# Fitting a minibinder to a DUF3293 protein

Let us begin with the surface that the binder covered. On our target, a DUF3293 domain-containing protein from Pseudazoarcus pumilus, neighbouring helices presented a patch of nonpolar side chains, with arginines and glutamates alongside.

Here is the target sequence: MVALHLARRTVSGPLLRLPGEVKAVVANGSAIPPQMIAAYEAAEYRIEADPPIVLRMGQMSEPLAGLMVDKNMKSAAFLTACNPHGQMLGAADNATRTAALGAELERFAPLVLPACGVDPAGRWPDEPGFLALGCPPAIIEALGRRHRQNALVLCGEDAVPRLVLLR

And here is the starting binder, 68 residues long: DKEYFERLNRRFMRIIENASKENLQEVKDELDDYLLDRLMETDDPEESRRYIAIFQRLLQKFRERKAE

Co-folded model of the target and the binder:
């Protein structure tokens, strides 16, 4: 659009997906249903540590704080690749996505633990994922968007899980 | 190559600076995807640090553009 000359990188077809050129597609807006946000906030985030750690939104986790101190880590993040944008996929598709995410996280995070999001009321099936410690938040958020996730969980040094919306 | 990363950084900052507010998120996502692919391909810690620095600078510019 001429009036938007500041961003001469306009919306264009797939032929402009080469390195250094960016295809722009408008996809903005809060598209996360409130009931999904509520579900993310009500979930348990179960970490396969020894002993197991359970994270709950907004509640400081002494076991996580201890783990971060022991490993000299300043952050932790829970991320899943399952069910992009909340659309339920089959178990095989989610397993493939989970394996891909795990491999990616292992490259950037000093410590990666298997984990899952769990609905304590049993209204949705467990969502496998990972807790990644020491990964830069910018990379965590970029991976979440690549895997088309609505949200992820970040913990700072205070070991308080906080929901981050990606949409 | 230091010159490569300097050129990549300037290119990416120009792209995010010139994106429309309407397209800003999609442009950011495509630039992030490029950087992630490069991070997945490199085994060189120095290259990784340089890509991560561009990631961080890109996020800063994105936040500035969102606030405008």

Every structure and outcome here was computed, and none was checked by experiment. Residues numbered above 100 belong to the target, and lower numbers to the binder unless I say otherwise.

At the start, the binder's second helix lay against Phe108, Ala142 and Arg146, and its third against Ala138 and Ile139. The binder also touched the target's Pro19, Gly20, Val22 and Val25. A script chose the substitutions, and each variant was built from, and compared with, the best design so far.

## Along the second helix

Met40Leu, near the end of the second helix, was predicted to be neutral and was not kept. Although the binder shifted, leucine did what methionine had done, resting against Glu104 and Phe108 and making a backbone hydrogen bond to Arg107. Either nonpolar side chain apparently served.

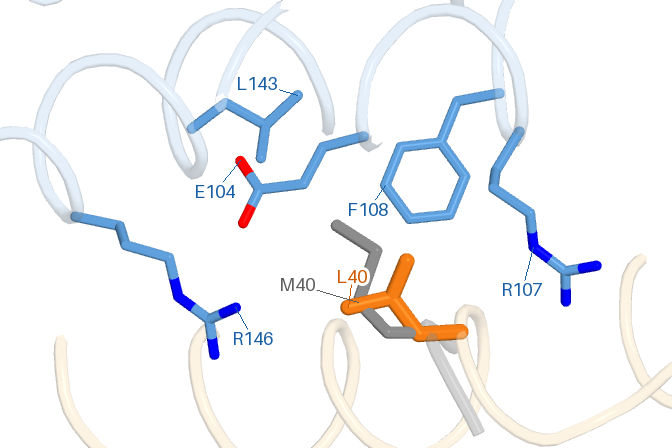
Met40Leu is shown near Glu104, Arg107 and Phe108, with the old side chain gray, the new one orange and the target's residues blue. Each close-up shows one of several predicted models, with close polar atoms joined by dashes; only those that persist from model to model count as bonds in the text.

Asp32Lys, in the middle of that helix, was predicted to diminish binding greatly. Aspartate had sat against Ala142, whereas the lysine variant could not be placed reliably on the target. With Arg145 and Arg146 nearby, a longer, positive side chain was plausibly repelled. Asp32 stayed.

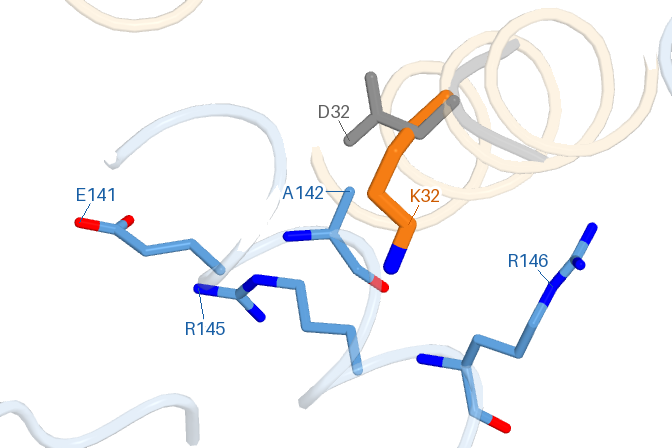
Asp32Lys is laid onto the earlier design's pose, beside Glu141, Ala142, Arg145 and Arg146.

With Asn23Gln, early in the helix, predicted affinity hardly moved, so asparagine remained. It had only grazed the target's Ala24, Val25 and Val26, and glutamine found no lasting partner. The binder shifted and gained a salt bridge from Asp29 to Arg145, without net benefit.

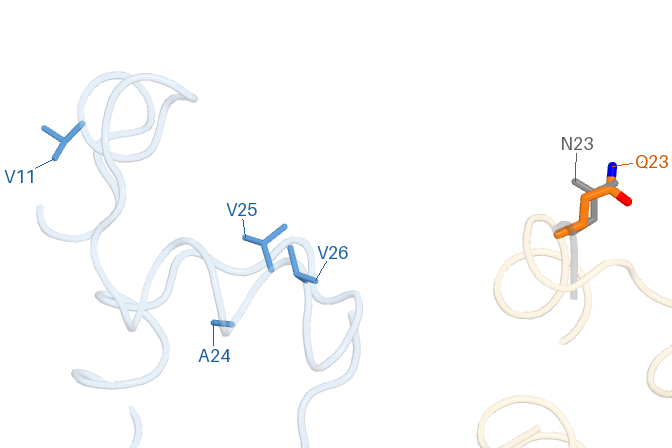
Asn23Gln appears with the target's Val11, Ala24, Val25 and Val26.

## The nonpolar patch and its flanking arginines

Ile52Val, in the third helix, was predicted to boost binding and became the best design so far. Isoleucine had leaned on Ile139. The smaller valine met Pro136 instead, while Asp29 settled against Arg145 and formed a salt bridge. We just saw that bridge appear without a gain, so the benefit may have come from the broader reseating of the binder.

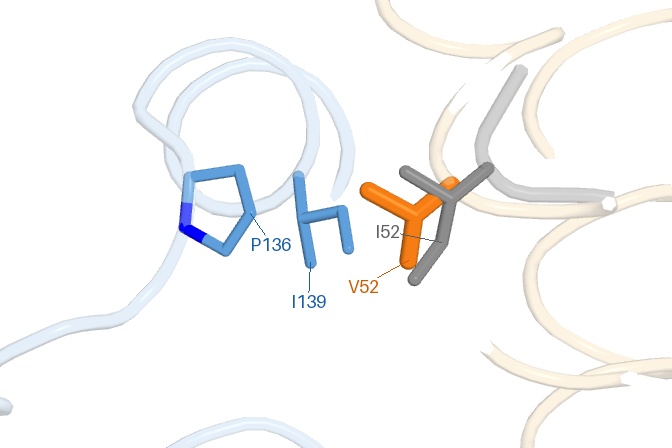
Ile52Val is shown beside Pro136 and Ile139.

Next came Leu39Glu in the second helix, together with Asp43Ser in the following loop. The pair outperformed the best design so far in silico, and both were carried forward. Glu39 kept leucine's contact with Phe108 and its backbone hydrogen bond to Arg107, and added a salt bridge to that arginine. Position 43 gave up its own bridge to Arg107, so the arginine effectively changed partners. In the shifted pose, Val52 reached Phe108, Met40 lost its hold on Arg107 and Phe108, and Asp33 lost a backbone hydrogen bond to Arg146. We cannot credit either substitution alone.

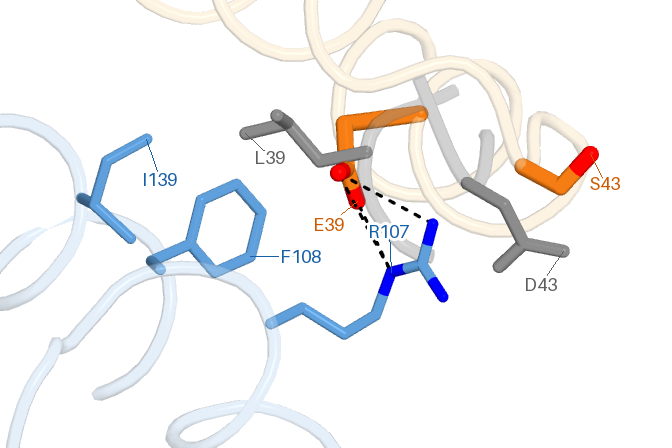
Leu39Glu and Asp43Ser appear with Arg107, Phe108 and Ile139.

Predicted affinity fell steeply with Asp33Ser and Asp37Lys, both in the second helix, and the pair was discarded. Asp33 had brushed Arg146, and Asp37 had formed a salt bridge with it. The binder moved, and neither replacement held a contact. Trading acidic groups for a positive charge near an arginine was the likely cost, though we cannot apportion it.

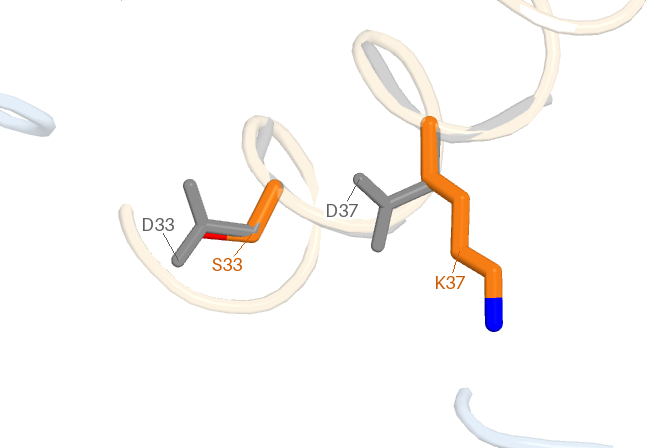
Asp33Ser and Asp37Lys are shown with the old binder laid onto the new pose and no target residue near enough to draw.

Phe55Leu, in the third helix, was predicted to stabilize the complex and was adopted. The aromatic ring had touched Ile139 and Ala142, while leucine kept only Ile139. Elsewhere, Leu36 parted from Leu143, and Val52 from Pro136. A smaller nonpolar residue may have fitted more comfortably, but the contacts do not explain the gain.

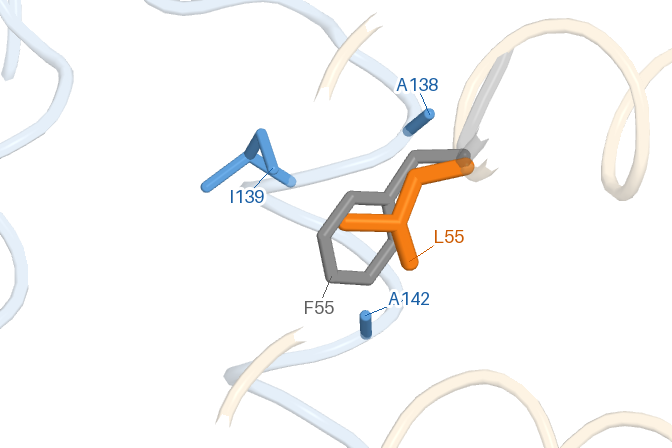
Phe55Leu is drawn with Ala138, Ile139 and Ala142.

## Along the third helix

Next door, Gln56Glu was predicted to be neutral and was set aside. Glutamine had rested on Pro136 and Ala138. Glutamate, similar in shape, retained Ala138 as the binder shifted, and its charge brought no new salt bridge.

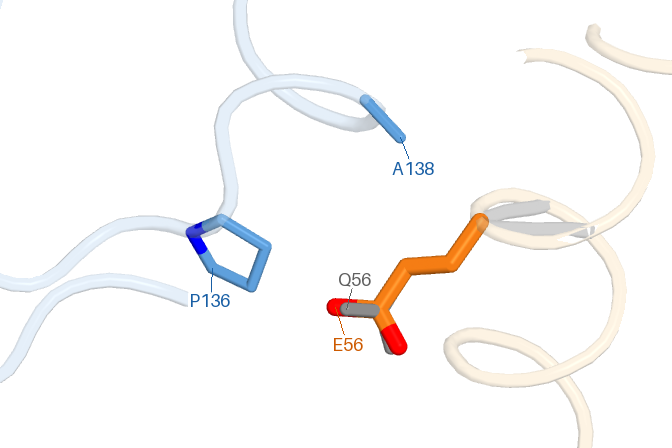
Gln56Glu appears near Pro136 and Ala138, with the old binder laid onto the new pose.

Ser48Lys, earlier in the helix, was predicted to be strongly deleterious and was rejected. Neither residue made a steady contact with the target, so we have to look elsewhere. The binder moved, bringing Leu36 against Ile139 and Met40 against Arg107, but Arg107 lost its salt bridge with Glu39 and its backbone hydrogen bonds with Glu39 and Thr42. The added positive charge may have disturbed that network.

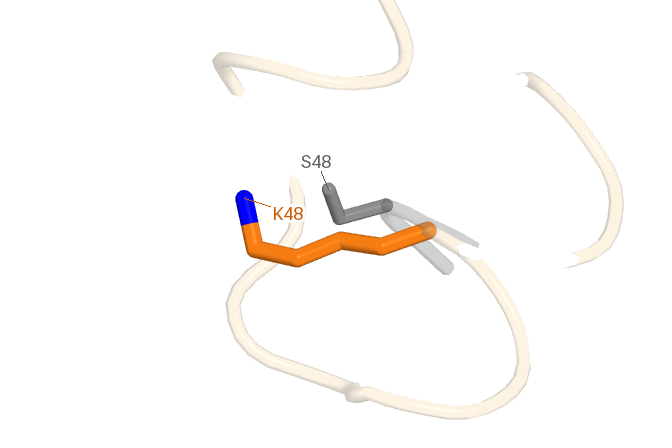
Ser48Lys is shown with no target residue close enough to be drawn.

Ser48Lys was then combined with Phe62Val, farther along the same helix. This variant underperformed badly in silico and was dropped. Lys48 now lay near the like-charged Arg107, and the same bonds from Glu39 and Thr42 disappeared, despite new backbone hydrogen bonds at Asp33 and Met40. Position 62 had no lasting target contact before or after. Given its effect alone, the lysine was probably enough to explain the fall.

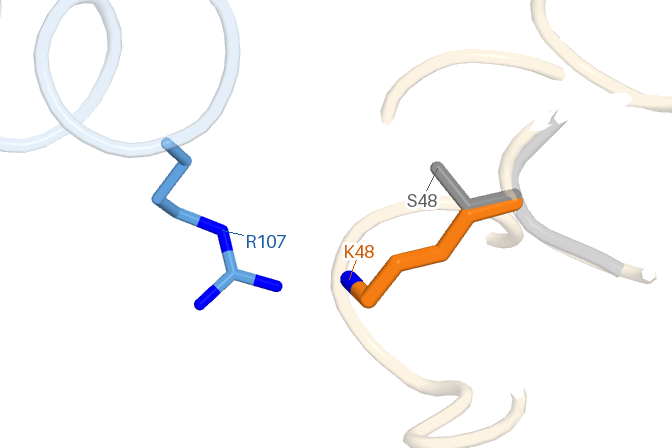
Ser48Lys, from the double variant, appears beside Arg107, with the old binder laid onto the new pose.

## Around Arg107 and Phe108

Glu39Tyr was predicted to destabilize the complex severely, so glutamate stayed. Tyrosine lay against Phe108 and Ile139 but made neither the salt bridge nor the backbone hydrogen bond to Arg107. As the binder shifted, Gln25 and Asp29 let go of Arg145, and the positive Lys28 approached it. Extra nonpolar contact apparently could not repay those losses.

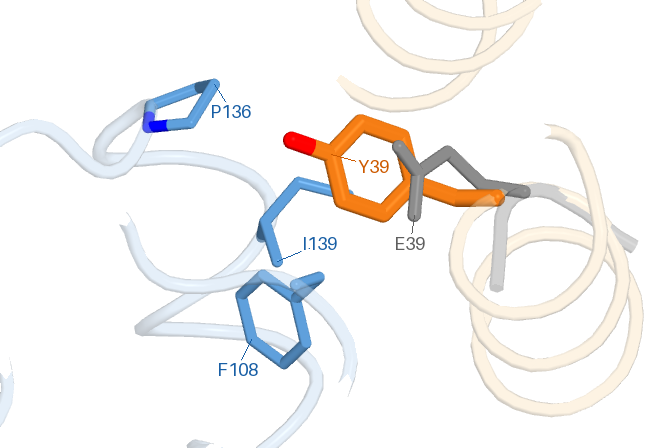
Glu39Tyr is shown with Phe108, Pro136 and Ile139, the old binder laid onto the new pose.

In the loop, Thr42Trp lowered predicted affinity and was not kept. Thr42 had made a backbone hydrogen bond to Arg107, whereas tryptophan, in a shifted pose, had no stable contact. Side chains influence how a loop sits, so the bulky ring may have pulled the backbone out of position.

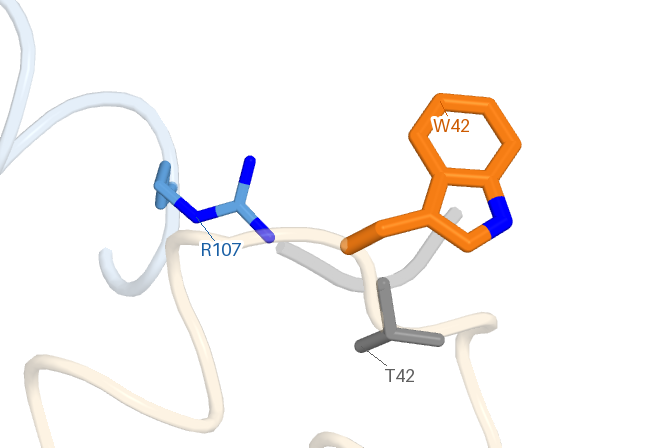
Thr42Trp is drawn beside Arg107.

Leu36Glu, back in the second helix, was predicted to diminish binding sharply and was discarded. Leucine had nestled among Phe108, Ala142 and Arg146, and with glutamate no dependable arrangement of the complex emerged. Burying a charge is costly, which probably outweighed any attraction to the nearby arginine.

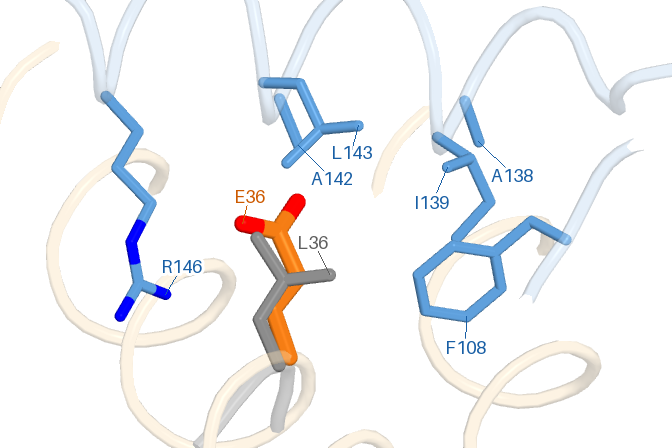
Leu36Glu is laid onto the earlier design's pose, among residues including Phe108, Ala142 and Arg146.

## Beside Ala138 and Arg145

Gln56Met left predicted affinity about level, and glutamine stayed. The binder shifted, but methionine touched Pro136 and Ala138 just as glutamine had, suggesting that the amide group was dispensable.

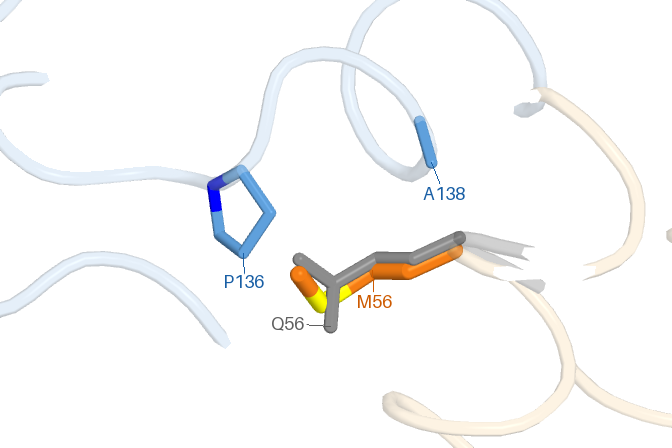
Gln56Met appears with Pro136 and Ala138.

Gln25Asp, early in the second helix, underperformed in silico and was left behind. You might expect an acid to suit Arg145, but glutamine had lain against that arginine, and the shorter aspartate scarcely reached it. The shift also brought Lys28 near Arg145. Despite added contacts at Asp33 and Glu39, the variant seemingly paid for that lost reach and unfavorable pairing of charges.

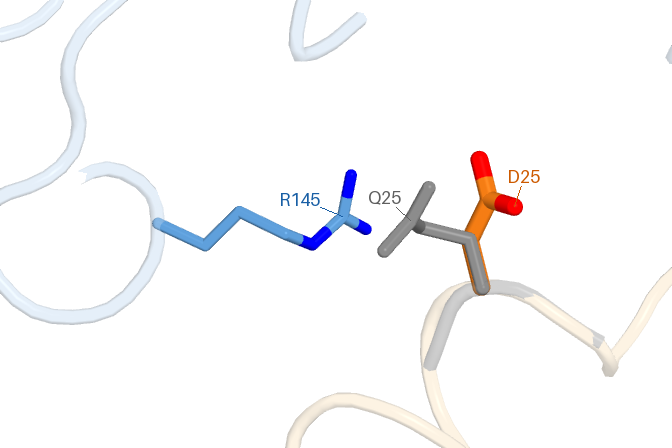
Gln25Asp is shown near Arg145, with the old binder laid onto the new pose.

Gln56Leu was predicted to be deleterious and was not adopted. Leucine only skimmed Pro136 and Ala138. As the binder moved, Leu36 exchanged Arg146 for Leu143, and Met40 met Arg107. Glutamine, glutamate and methionine had all rested on Ala138, so their greater reach may have suited this position better than leucine's shorter, branched shape.

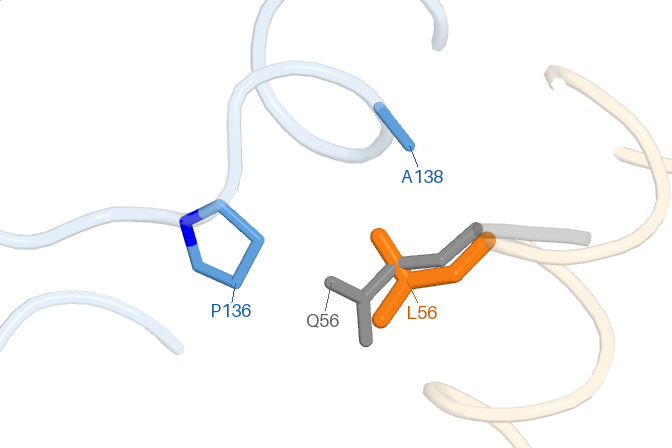
Gln56Leu is drawn with Pro136 and Ala138.

## The whole interface

The best design overall carried Leu39Glu, Asp43Ser, Ile52Val and Phe55Leu. It far outperformed the starting binder in silico, and its interface was predicted with confidence.

Here is its sequence: DKEYFERLNRRFMRIIENASKENLQEVKDELDDYLLDREMETSDPEESRRYVAILQRLLQKFRERKAE

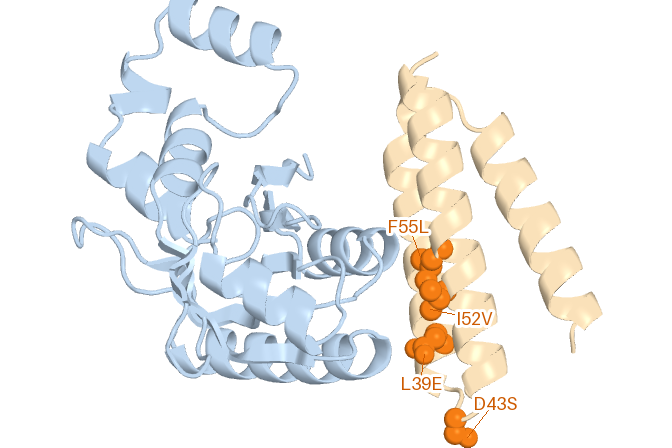
The final complex shows the target in pale blue and the binder in pale orange, with the side chains changed from the start as orange spheres.

So what did this target want? The predictions favored a nonpolar centre, with Leu36 against Phe108 and Ala142, methionine or leucine at 40, and Leu59 on Ala138. Against Ile139 they preferred modest sizes, valine at 52 and leucine at 55. Position 56 accepted different chemistries that reached Ala138.

Around that centre, they favored complementary charges: Glu39 with Arg107, Asp29 with Arg145, Asp33 and Asp37 with Arg146, and Arg63 with Glu141, although Asp29, Arg63 and Leu59 were never varied. They also favored keeping Asp32 against Ala142, Gln25 against Arg145 and the backbone hydrogen bond from Thr42 to Arg107.

The predictions argued against a charge at 36, bulky aromatics at 39 or 42, and lysines near the target's arginines, even at a position such as 48 that had made no steady contact.